Designing a minibinder against MraZ

The target, the bacterial transcriptional regulator MraZ, poses a problem of mixed chemistry: a largely helical site where leucine, methionine and phenylalanine side chains lie among charged ones, mostly glutamates. A binder has to suit both kinds of surface while keeping its own fold.

Target sequence: MNSFRGRYTNKIDSKGRVSVPAKFRAVSIAQGLNGIICFPPLSEGKFIEGCGPAFSEEIDRMLDRLDPFSEERDMLASVLLGESAELMFDADGRVNLPDNLRELAGLTDEVVFVGAGPRFQIWEPGAYAAFAVEAQKRVPGFRELLKSTQASLRPEGGGGR

Starting binder, 63 residues: MKTKAEQVAEIIRRIYRKAKERGNIEVLRELLRFLEEQGSVFFSPEQQMELIDMAERYIEELE

The two are predicted to dock like this:
């Protein structure tokens, strides 16, 4: 199983410990890590990117192919890998989220784990709810898109009321 | 002020230019594969497509 699926809300304690959903733990363990890898998004989003070792290995593989361009490789490695954290599961399946990632995502007392296929995200619940509302607005014609697939219309959220 | 995504995009464009100058088609193909498979993690759809299009153009020019 290589897919992170579903949405799960868990409490996070004052030390940053949070239970990782059992299904997410199973995916990462099957990939060979008794933990998860977390990093900030490059897109300036207010959430945490999460993955297992398979995604990290894809980045390593790509960087290895850039050896002839060692300056650029080192620059990419610094940006892509330098802020990632490997977070090991404790006996109860919890990880400690580092302060910098908690501050980035605005986490206080609960988090939402959101599966996104080969990766997942960790959100503050209110921020996720706000994101989901905005996403709904930006796909106002989802049903219209399905009706017009032959017309090749692209959905575009407008500011209409 | 450049976002981290734009910083990474600029580094990739530098690699594209150097790879084209050196005839290193394999590096271009590796970056193309990576962007097609994982680019949405890092880039907006528009930026991802720009970087993919540039790699494809340079590969075509070298073949």
């Amino acid at each position: 199983m290589n897919s992170f699926r579903g949405r799960y809300t868990n409490k996070i304690d004052s030390k940053g410990r949070v239970s990782v959903p059992a299904k997410f733990r199973a995916v990462s363990i099957a990939q060979g890590l008794n933990g998860i890898i977390c990093f900030p998004p490059l897109s300036e989003g207010k959430f945490i990117e999460g993955c297992g070792p398979a995604f990290s290995e894809e980045i390593d593989r790509m960087l290895d192919r850039l050896d002839p361009f060692s300056e650029e490789r080192d620059m990419l490695a610094s940006v892509l890998l330098g802020e990632s954290a490997e977070l090991m599961f404790d006996a109860d399946g919890r990880v400690n989220l580092p302060d910098n990632l908690r501050e980035l995502a605005g986490l206080t007392d609960e988090v939402v784990f959101v599966g996104a296929g080969p990766r997942f995200q960790i959100w503050e619940p209110g921020a996720y709810a706000a994101f989901a509302v905005e996403a709904q607005k930006r796909v106002p014609g989802f049903r219209e898109l399905l009706k017009s697939t032959q017309a090749s219309l692209r959905p575009e959220g407008g500011g209409g009321r | 002020m450049k976002t981290k995504a734009e910083q990474v995009a600029e580094i990739i464009r530098r690699i594209y230019r150097k790879a084209k100058e050196r005839g290193n088609i394999e590096v271009l193909r590796e970056l193309l594969r990576f962007l097609e498979e994982q680019g949405s993690v890092f880039f907006s759809p528009e930026q991802q497509m720009e970087l993919i299009d540039m790699a494809e153009r340079y590969i075509e020019e070298l073949e």

Nothing here has been made or tested at the bench, so all structures and effects on binding are computed. Each design makes one replacement in the binder and is compared with the parent, the best design up to that point.

1. Binder L31, in helix 2, rests against target M62 and L66. What does L31T do? Prediction: affinity falls. Threonine keeps no steady contact with the target, and binder E30 loses its contact with target R65. A shorter, more polar side chain probably cannot cover this hydrophobic patch.

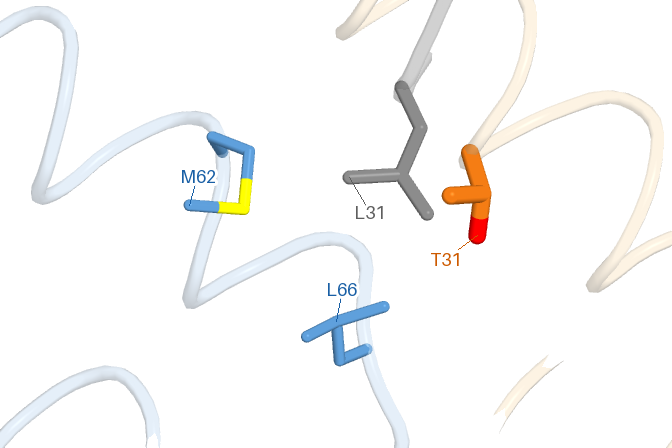
L31T beside target M62 and L66, with the old side chain in gray, the new one in orange and target residues in blue. In every panel, a dashed line is a polar contact in that particular model; the text goes by what most predictions agree on, which may be fewer bonds.

2. In helix 1, binder R14 lies against target E72 and forms salt bridges with E71 and E72. How does R14K compare? Prediction: the design binds worse. Lysine still touches E72, but the salt bridges disappear, as does the contact between binder L31 and target L66. The charge is unchanged, so arginine's reach and broad guanidinium group may be what suits this spot.

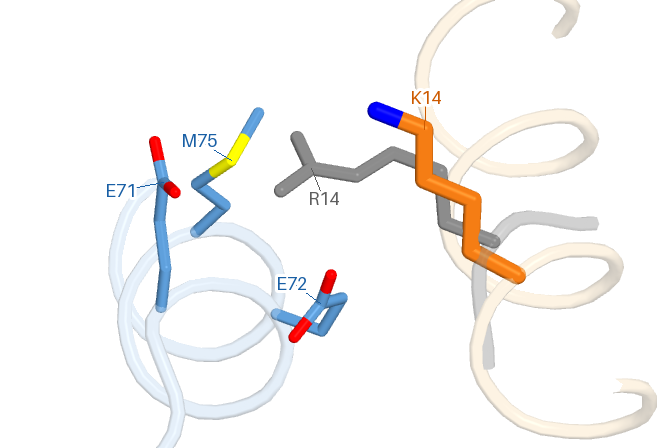
R14K with target E71, E72 and M75.

3. Binder N24 sits in a loop and only grazes target P68 and F69. What follows from N24F? Prediction: the replacement impairs binding. The ring does settle against P68 and F69, and helix 1 gains contacts with target E71, M75 and V79. However, binder V8 loses target L42 and V79, and binder L31 loses target M62. The local gain may come at the cost of fit elsewhere.

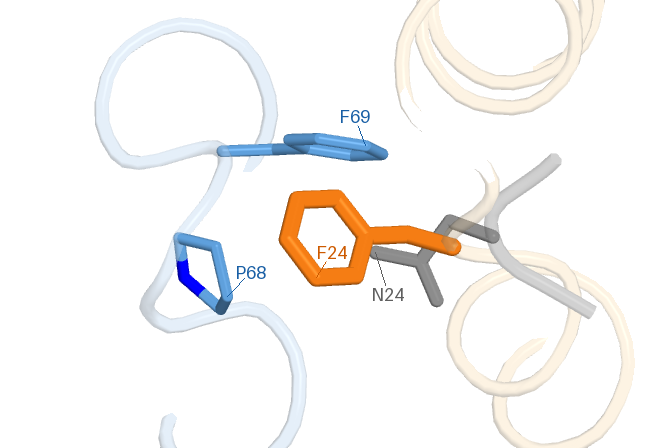
N24F near target P68 and F69, with the old binder laid onto the new pose.

4. What happens when binder L31, the partner of target M62 and L66, is changed by L31A? Prediction: affinity drops. Alanine, like threonine, makes no lasting contact with the target. Since alanine is nonpolar, the shared problem appears to be lost reach rather than polarity alone.

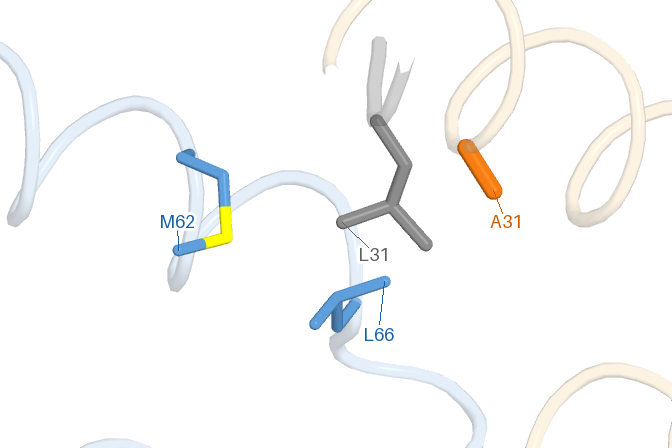
L31A with target M62 and L66.

5. Binder K4, early in helix 1, touches target L42 and forms a salt bridge with E83. How does K4I fare? Prediction: binding weakens. Isoleucine keeps the L42 contact and makes a backbone hydrogen bond to that residue, but it cannot pair with E83. Binder F42 gains target I59, while binder V8 loses target L42. The missing charge pair is a likely cause of the decline.

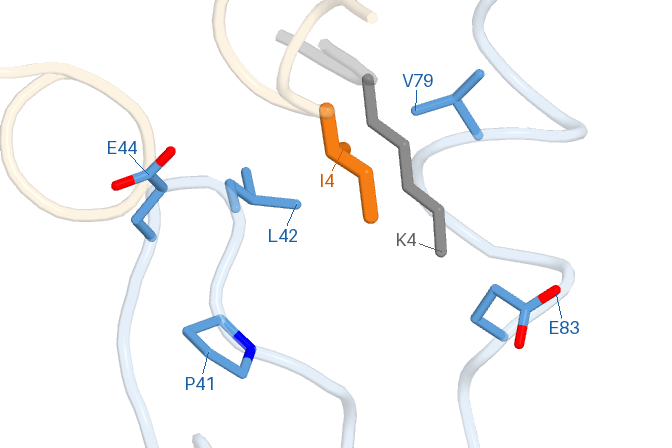
K4I among target P41, L42, E44, V79 and E83.

6. Binder R33, in helix 2, has no persistent partner on the target. Does R33H make a difference? Prediction: affinity stays about the same, and the parent is kept. Histidine also stays clear of the target. Binder Q38 gains a contact with target E58, and binder E37 no longer sits close to that like charge, with no evident net benefit. Position 33 seems to contribute little.

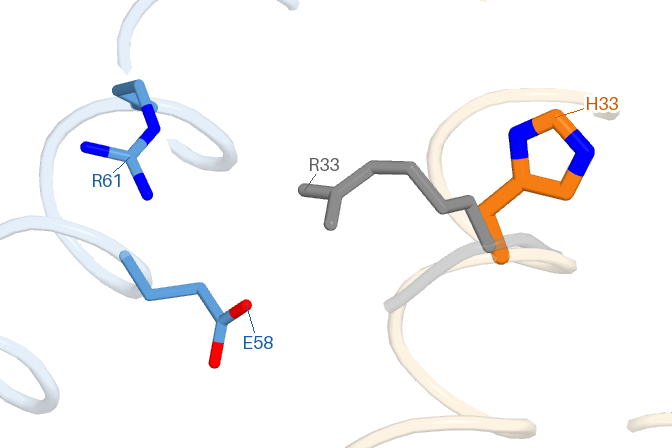
R33H near target E58 and R61.

7. With binder K4 still touching target L42 and paired with E83, what is the effect of K4L? Prediction: the design binds far worse. The modelling finds no reliable bound arrangement, so there are no new contacts to interpret. Leucine cannot form the salt bridge, but neither can isoleucine, and that loss alone does not explain the size of the drop.

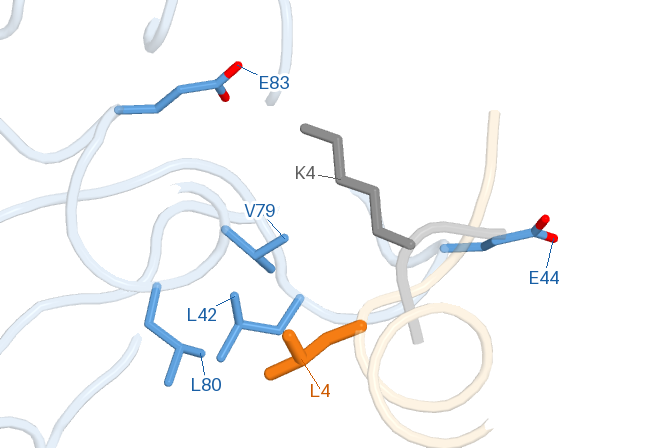
K4L with target L42, E44, V79, L80 and E83.

8. Binder I11, within helix 1, nestles against target E72, M75 and L76. What does I11P bring? Prediction: affinity falls steeply. The binder can no longer be placed on the target with confidence. Proline lacks the amide hydrogen needed for helical hydrogen bonding, so it probably distorts the helix as well as removing isoleucine's hydrophobic contacts.

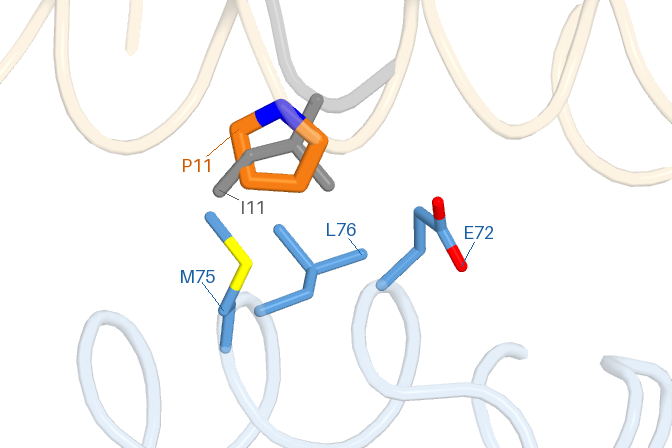
I11P with target E72, M75 and L76.

9. Binder A5, in helix 1, touches target L42, and their backbones share a hydrogen bond. What is the result of A5I? Prediction: binding is impaired. Isoleucine contacts L42 and S43, but the hydrogen bond is gone and binder V8 loses target L42. A side chain that branches close to the backbone may fit awkwardly against this target loop.

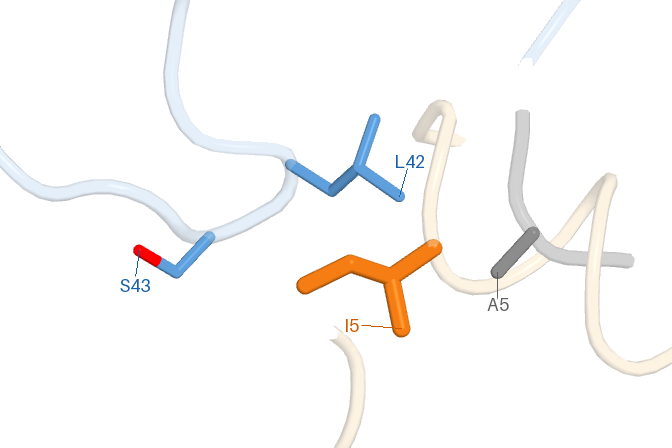
A5I beside target L42 and S43.

10. Binder Q38, in helix 2, lies against target F55. How does the site respond to Q38M? Prediction: affinity rises, and this design becomes the parent. Methionine keeps F55 and adds E58, although binder V8 loses target L42. Similar to glutamine in length but without its polar amide, methionine probably better suits the aromatic ring and the carbon stretch of the glutamate.

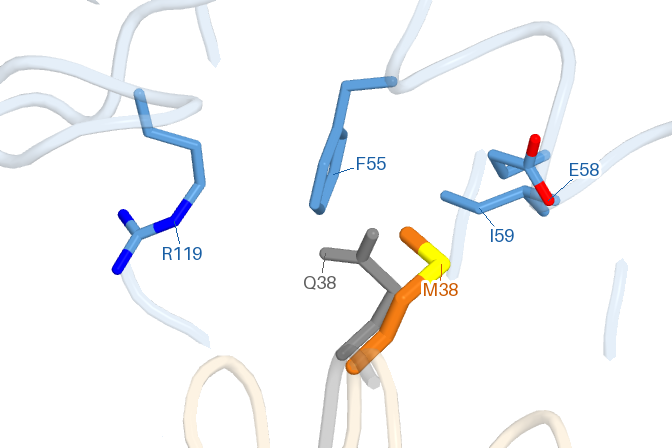
Q38M with target F55, E58, I59 and R119.

11. In the parent carrying Q38M, binder K4 touches target L42 and V79, makes a backbone hydrogen bond to L42 and pairs with E83. What does K4L do here? Prediction: the design binds worse. This time a bound pose is found, with leucine against target P40, L42 and E83, but without the salt bridge or hydrogen bond. Farther along, binder I15 and K18 lose target F69, and binder R22 loses a hydrogen bond to the backbone of target P68. Nonpolar contact apparently cannot stand in for the charge pair.

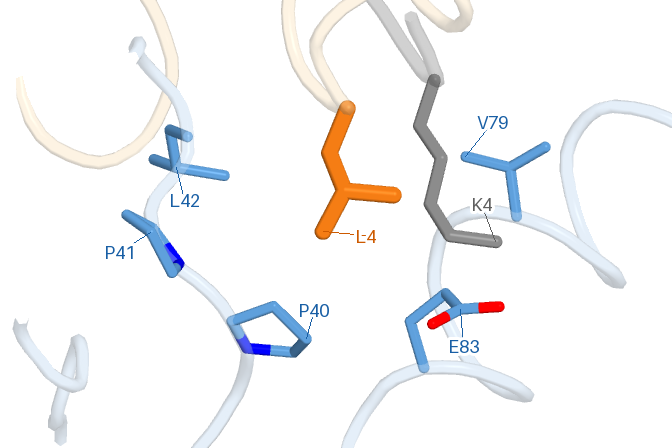
K4L with target P40, P41, L42, V79 and E83.

12. Binder K4 reaches target L42, V79 and E83. How does the small, polar side chain of K4S compare? Prediction: affinity declines. Serine retains only L42. Binder R33 gains a salt bridge with target E58, while binder R22 loses its hydrogen bond to target P68. Every replacement tried at position 4 gives up the pairing with E83, which suggests that a long, positive side chain matters.

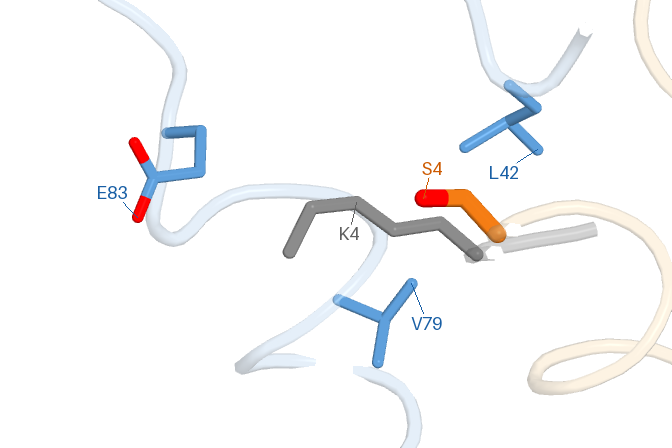
K4S with target L42, V79 and E83.

13. Binder V27, in helix 2, leans on target F69. What comes of V27Q? Prediction: the replacement impairs binding. Glutamine leaves F69 and merely brushes target R65 and L66. Binder I15 and K18 also lose F69, and the hydrogen bond from binder R22 to target P68 disappears. A compact nonpolar residue here probably helps seat the F69 ring among several binder side chains.

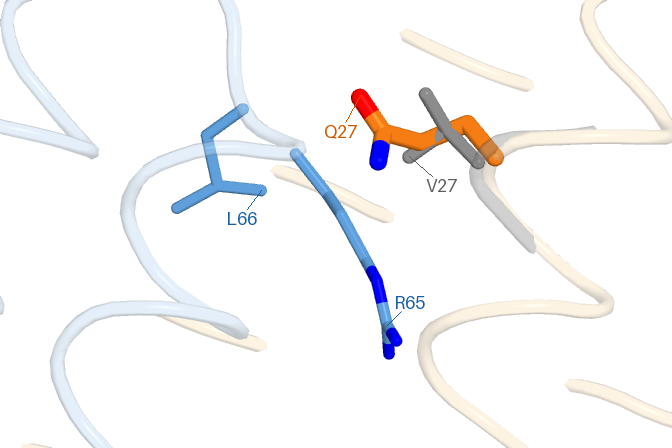
V27Q near target R65 and L66, with the old binder laid onto the new pose.

14. In the current parent, binder R14 rests against target E72 and M75. What does R14Y do to binding? Prediction: it weakens. Tyrosine keeps E72 but not M75, binder K18 no longer lies against target E72, and binder R22 loses its hydrogen bond to target P68. With lysine also falling short, arginine's combination of shape and charge seems to suit this acidic neighborhood, even though it forms no salt bridge in this parent.

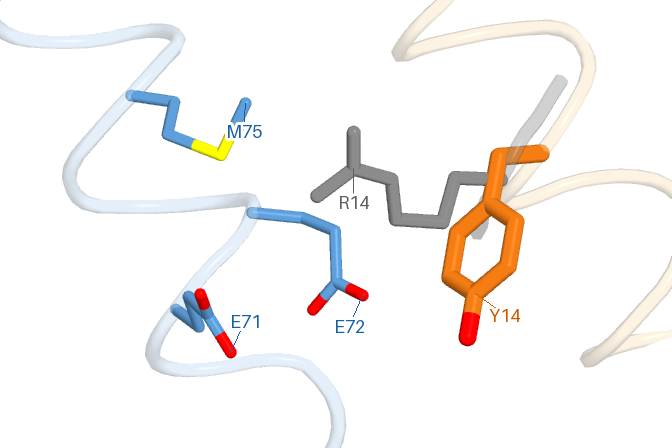
R14Y with target E71, E72 and M75.

15. Binder A5 still touches target L42 and shares a backbone hydrogen bond with it. How does A5N fare? Prediction: affinity is essentially unchanged, so the parent stays. Asparagine keeps the contact but not the hydrogen bond. Binder V8 regains target L42, and binder K4 loses target V79. Since A5I loses the same hydrogen bond, its poorer result more likely reflects isoleucine's shape, although the two designs have different parents.

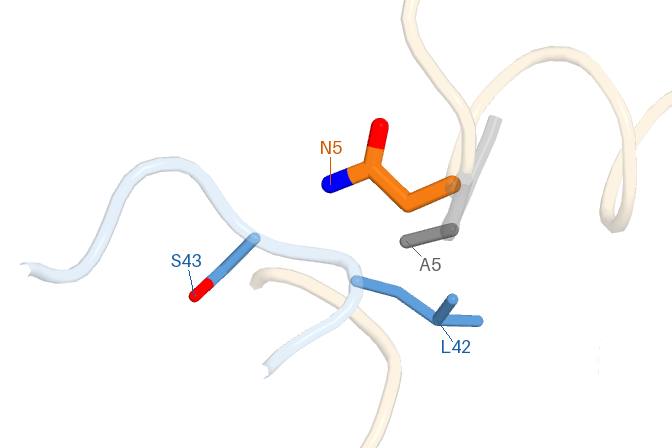
A5N beside target L42 and S43.

16. Binder I11 fits against target E72, M75 and L76. What follows from I11D? Prediction: the design binds far worse. Aspartate holds no steady contact, binder K4 loses target V79, and binder I15 and K18 lose target F69. A short, negative side chain is probably costly to bury against methionine and leucine, and E72 may repel it.

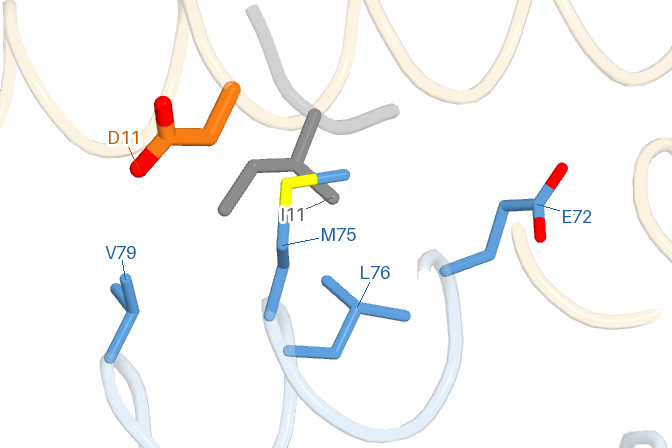
I11D with target E72, M75, L76 and V79.

17. Binder L31 spans target M62 and L66. What is the effect of L31V? Prediction: affinity falls. Valine makes only glancing contact with L66, and binder I15 loses target F69. Threonine, alanine and valine differ in polarity and branching, but all are shorter than leucine, which points to length as the likely requirement.

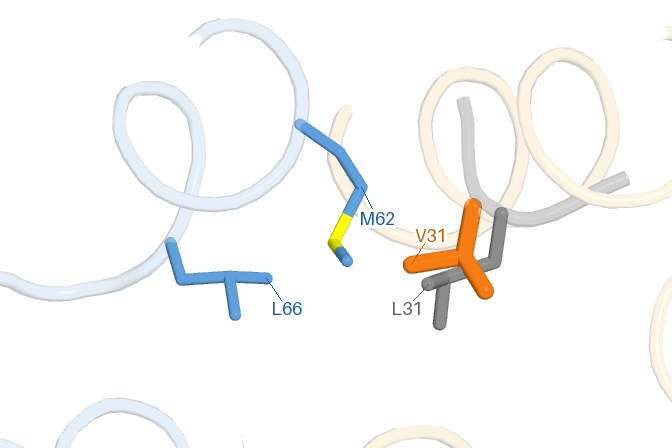
L31V with target M62 and L66.

18. What happens if the space binder I11 occupies beside target E72, M75 and L76 receives the larger side chain of I11W? Prediction: binding is impaired. The pose shifts, with tryptophan against target M75, L76 and V79. Binder V8 gains target L42 and binder E26 pairs with target R65, but binder R33 approaches the like charge of target R61. Binder K4 loses target V79, and binder I15 and K18 lose target F69. The ring seems to offer suitable chemistry in too bulky a form.

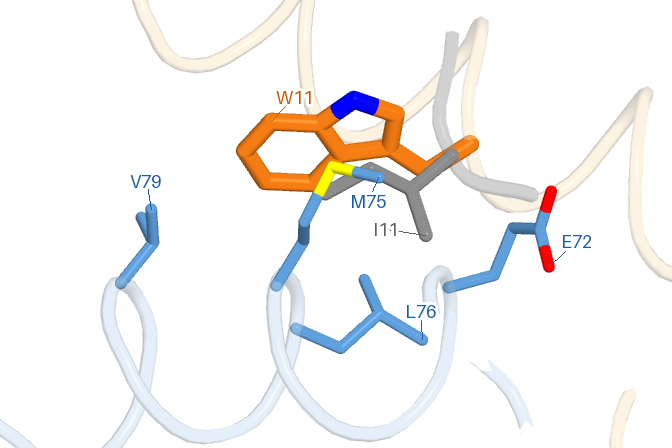
I11W with target E72, M75, L76 and V79.

19. Binder V8, in helix 1, sits against target L76, V79 and L80. What does V8A do? Prediction: the design binds better and becomes the parent. Alanine only skims target L42, L76, V79 and L80, but binder I12 now reaches target L76 and binder M38 reaches target I59. The smaller side chain may let both helices settle more snugly, and alanine also favors a helical backbone more than valine does.

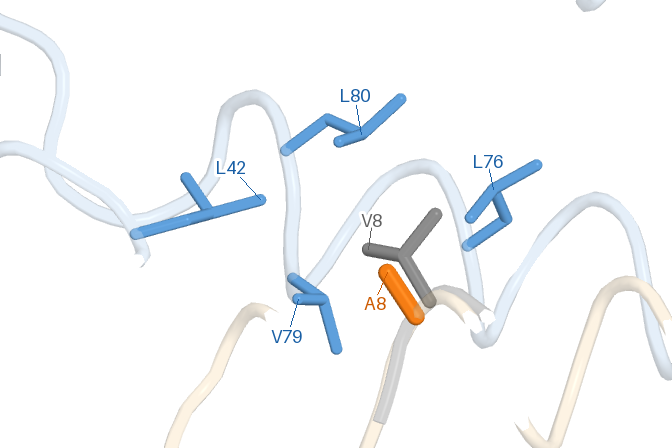
V8A with target L42, L76, V79 and L80.

The best design overall carries Q38M and V8A. It is predicted to bind far better than the starting binder, and its interface is modelled with confidence.

Final sequence: MKTKAEQAAEIIRRIYRKAKERGNIEVLRELLRFLEEMGSVFFSPEQQMELIDMAERYIEELE

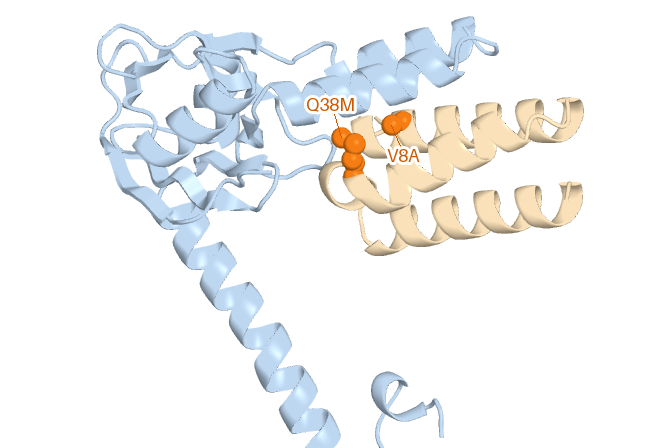
The whole final complex, with the target in pale blue, the binder in pale orange and the side chains that differ from the start as orange spheres.

The predictions favor nonpolar side chains of the appropriate size along both binder helices. Isoleucine at binder position 11 suits target M75 and L76, leucine at 31 reaches M62 and L66, valine at 27 meets F69, and methionine at 38 covers F55, E58 and I59. At position 8, alanine is favored over valine despite touching less. Binder I15, F34, V41 and F42 extend this hydrophobic face, though no design tests them.

Beside the target's glutamates, the predictions favor lysine at binder position 4, paired with E83, and arginine at 14, next to E72. Position 5 accepts alanine or asparagine, and position 33 arginine or histidine. The changes to avoid are an uncharged residue at 4, isoleucine at 5, proline, aspartate or tryptophan at 11, lysine or tyrosine at 14, phenylalanine at 24, glutamine at 27 and a shorter side chain at 31. In these models, the target favors side chains that fit while leaving the rest of the interface well seated.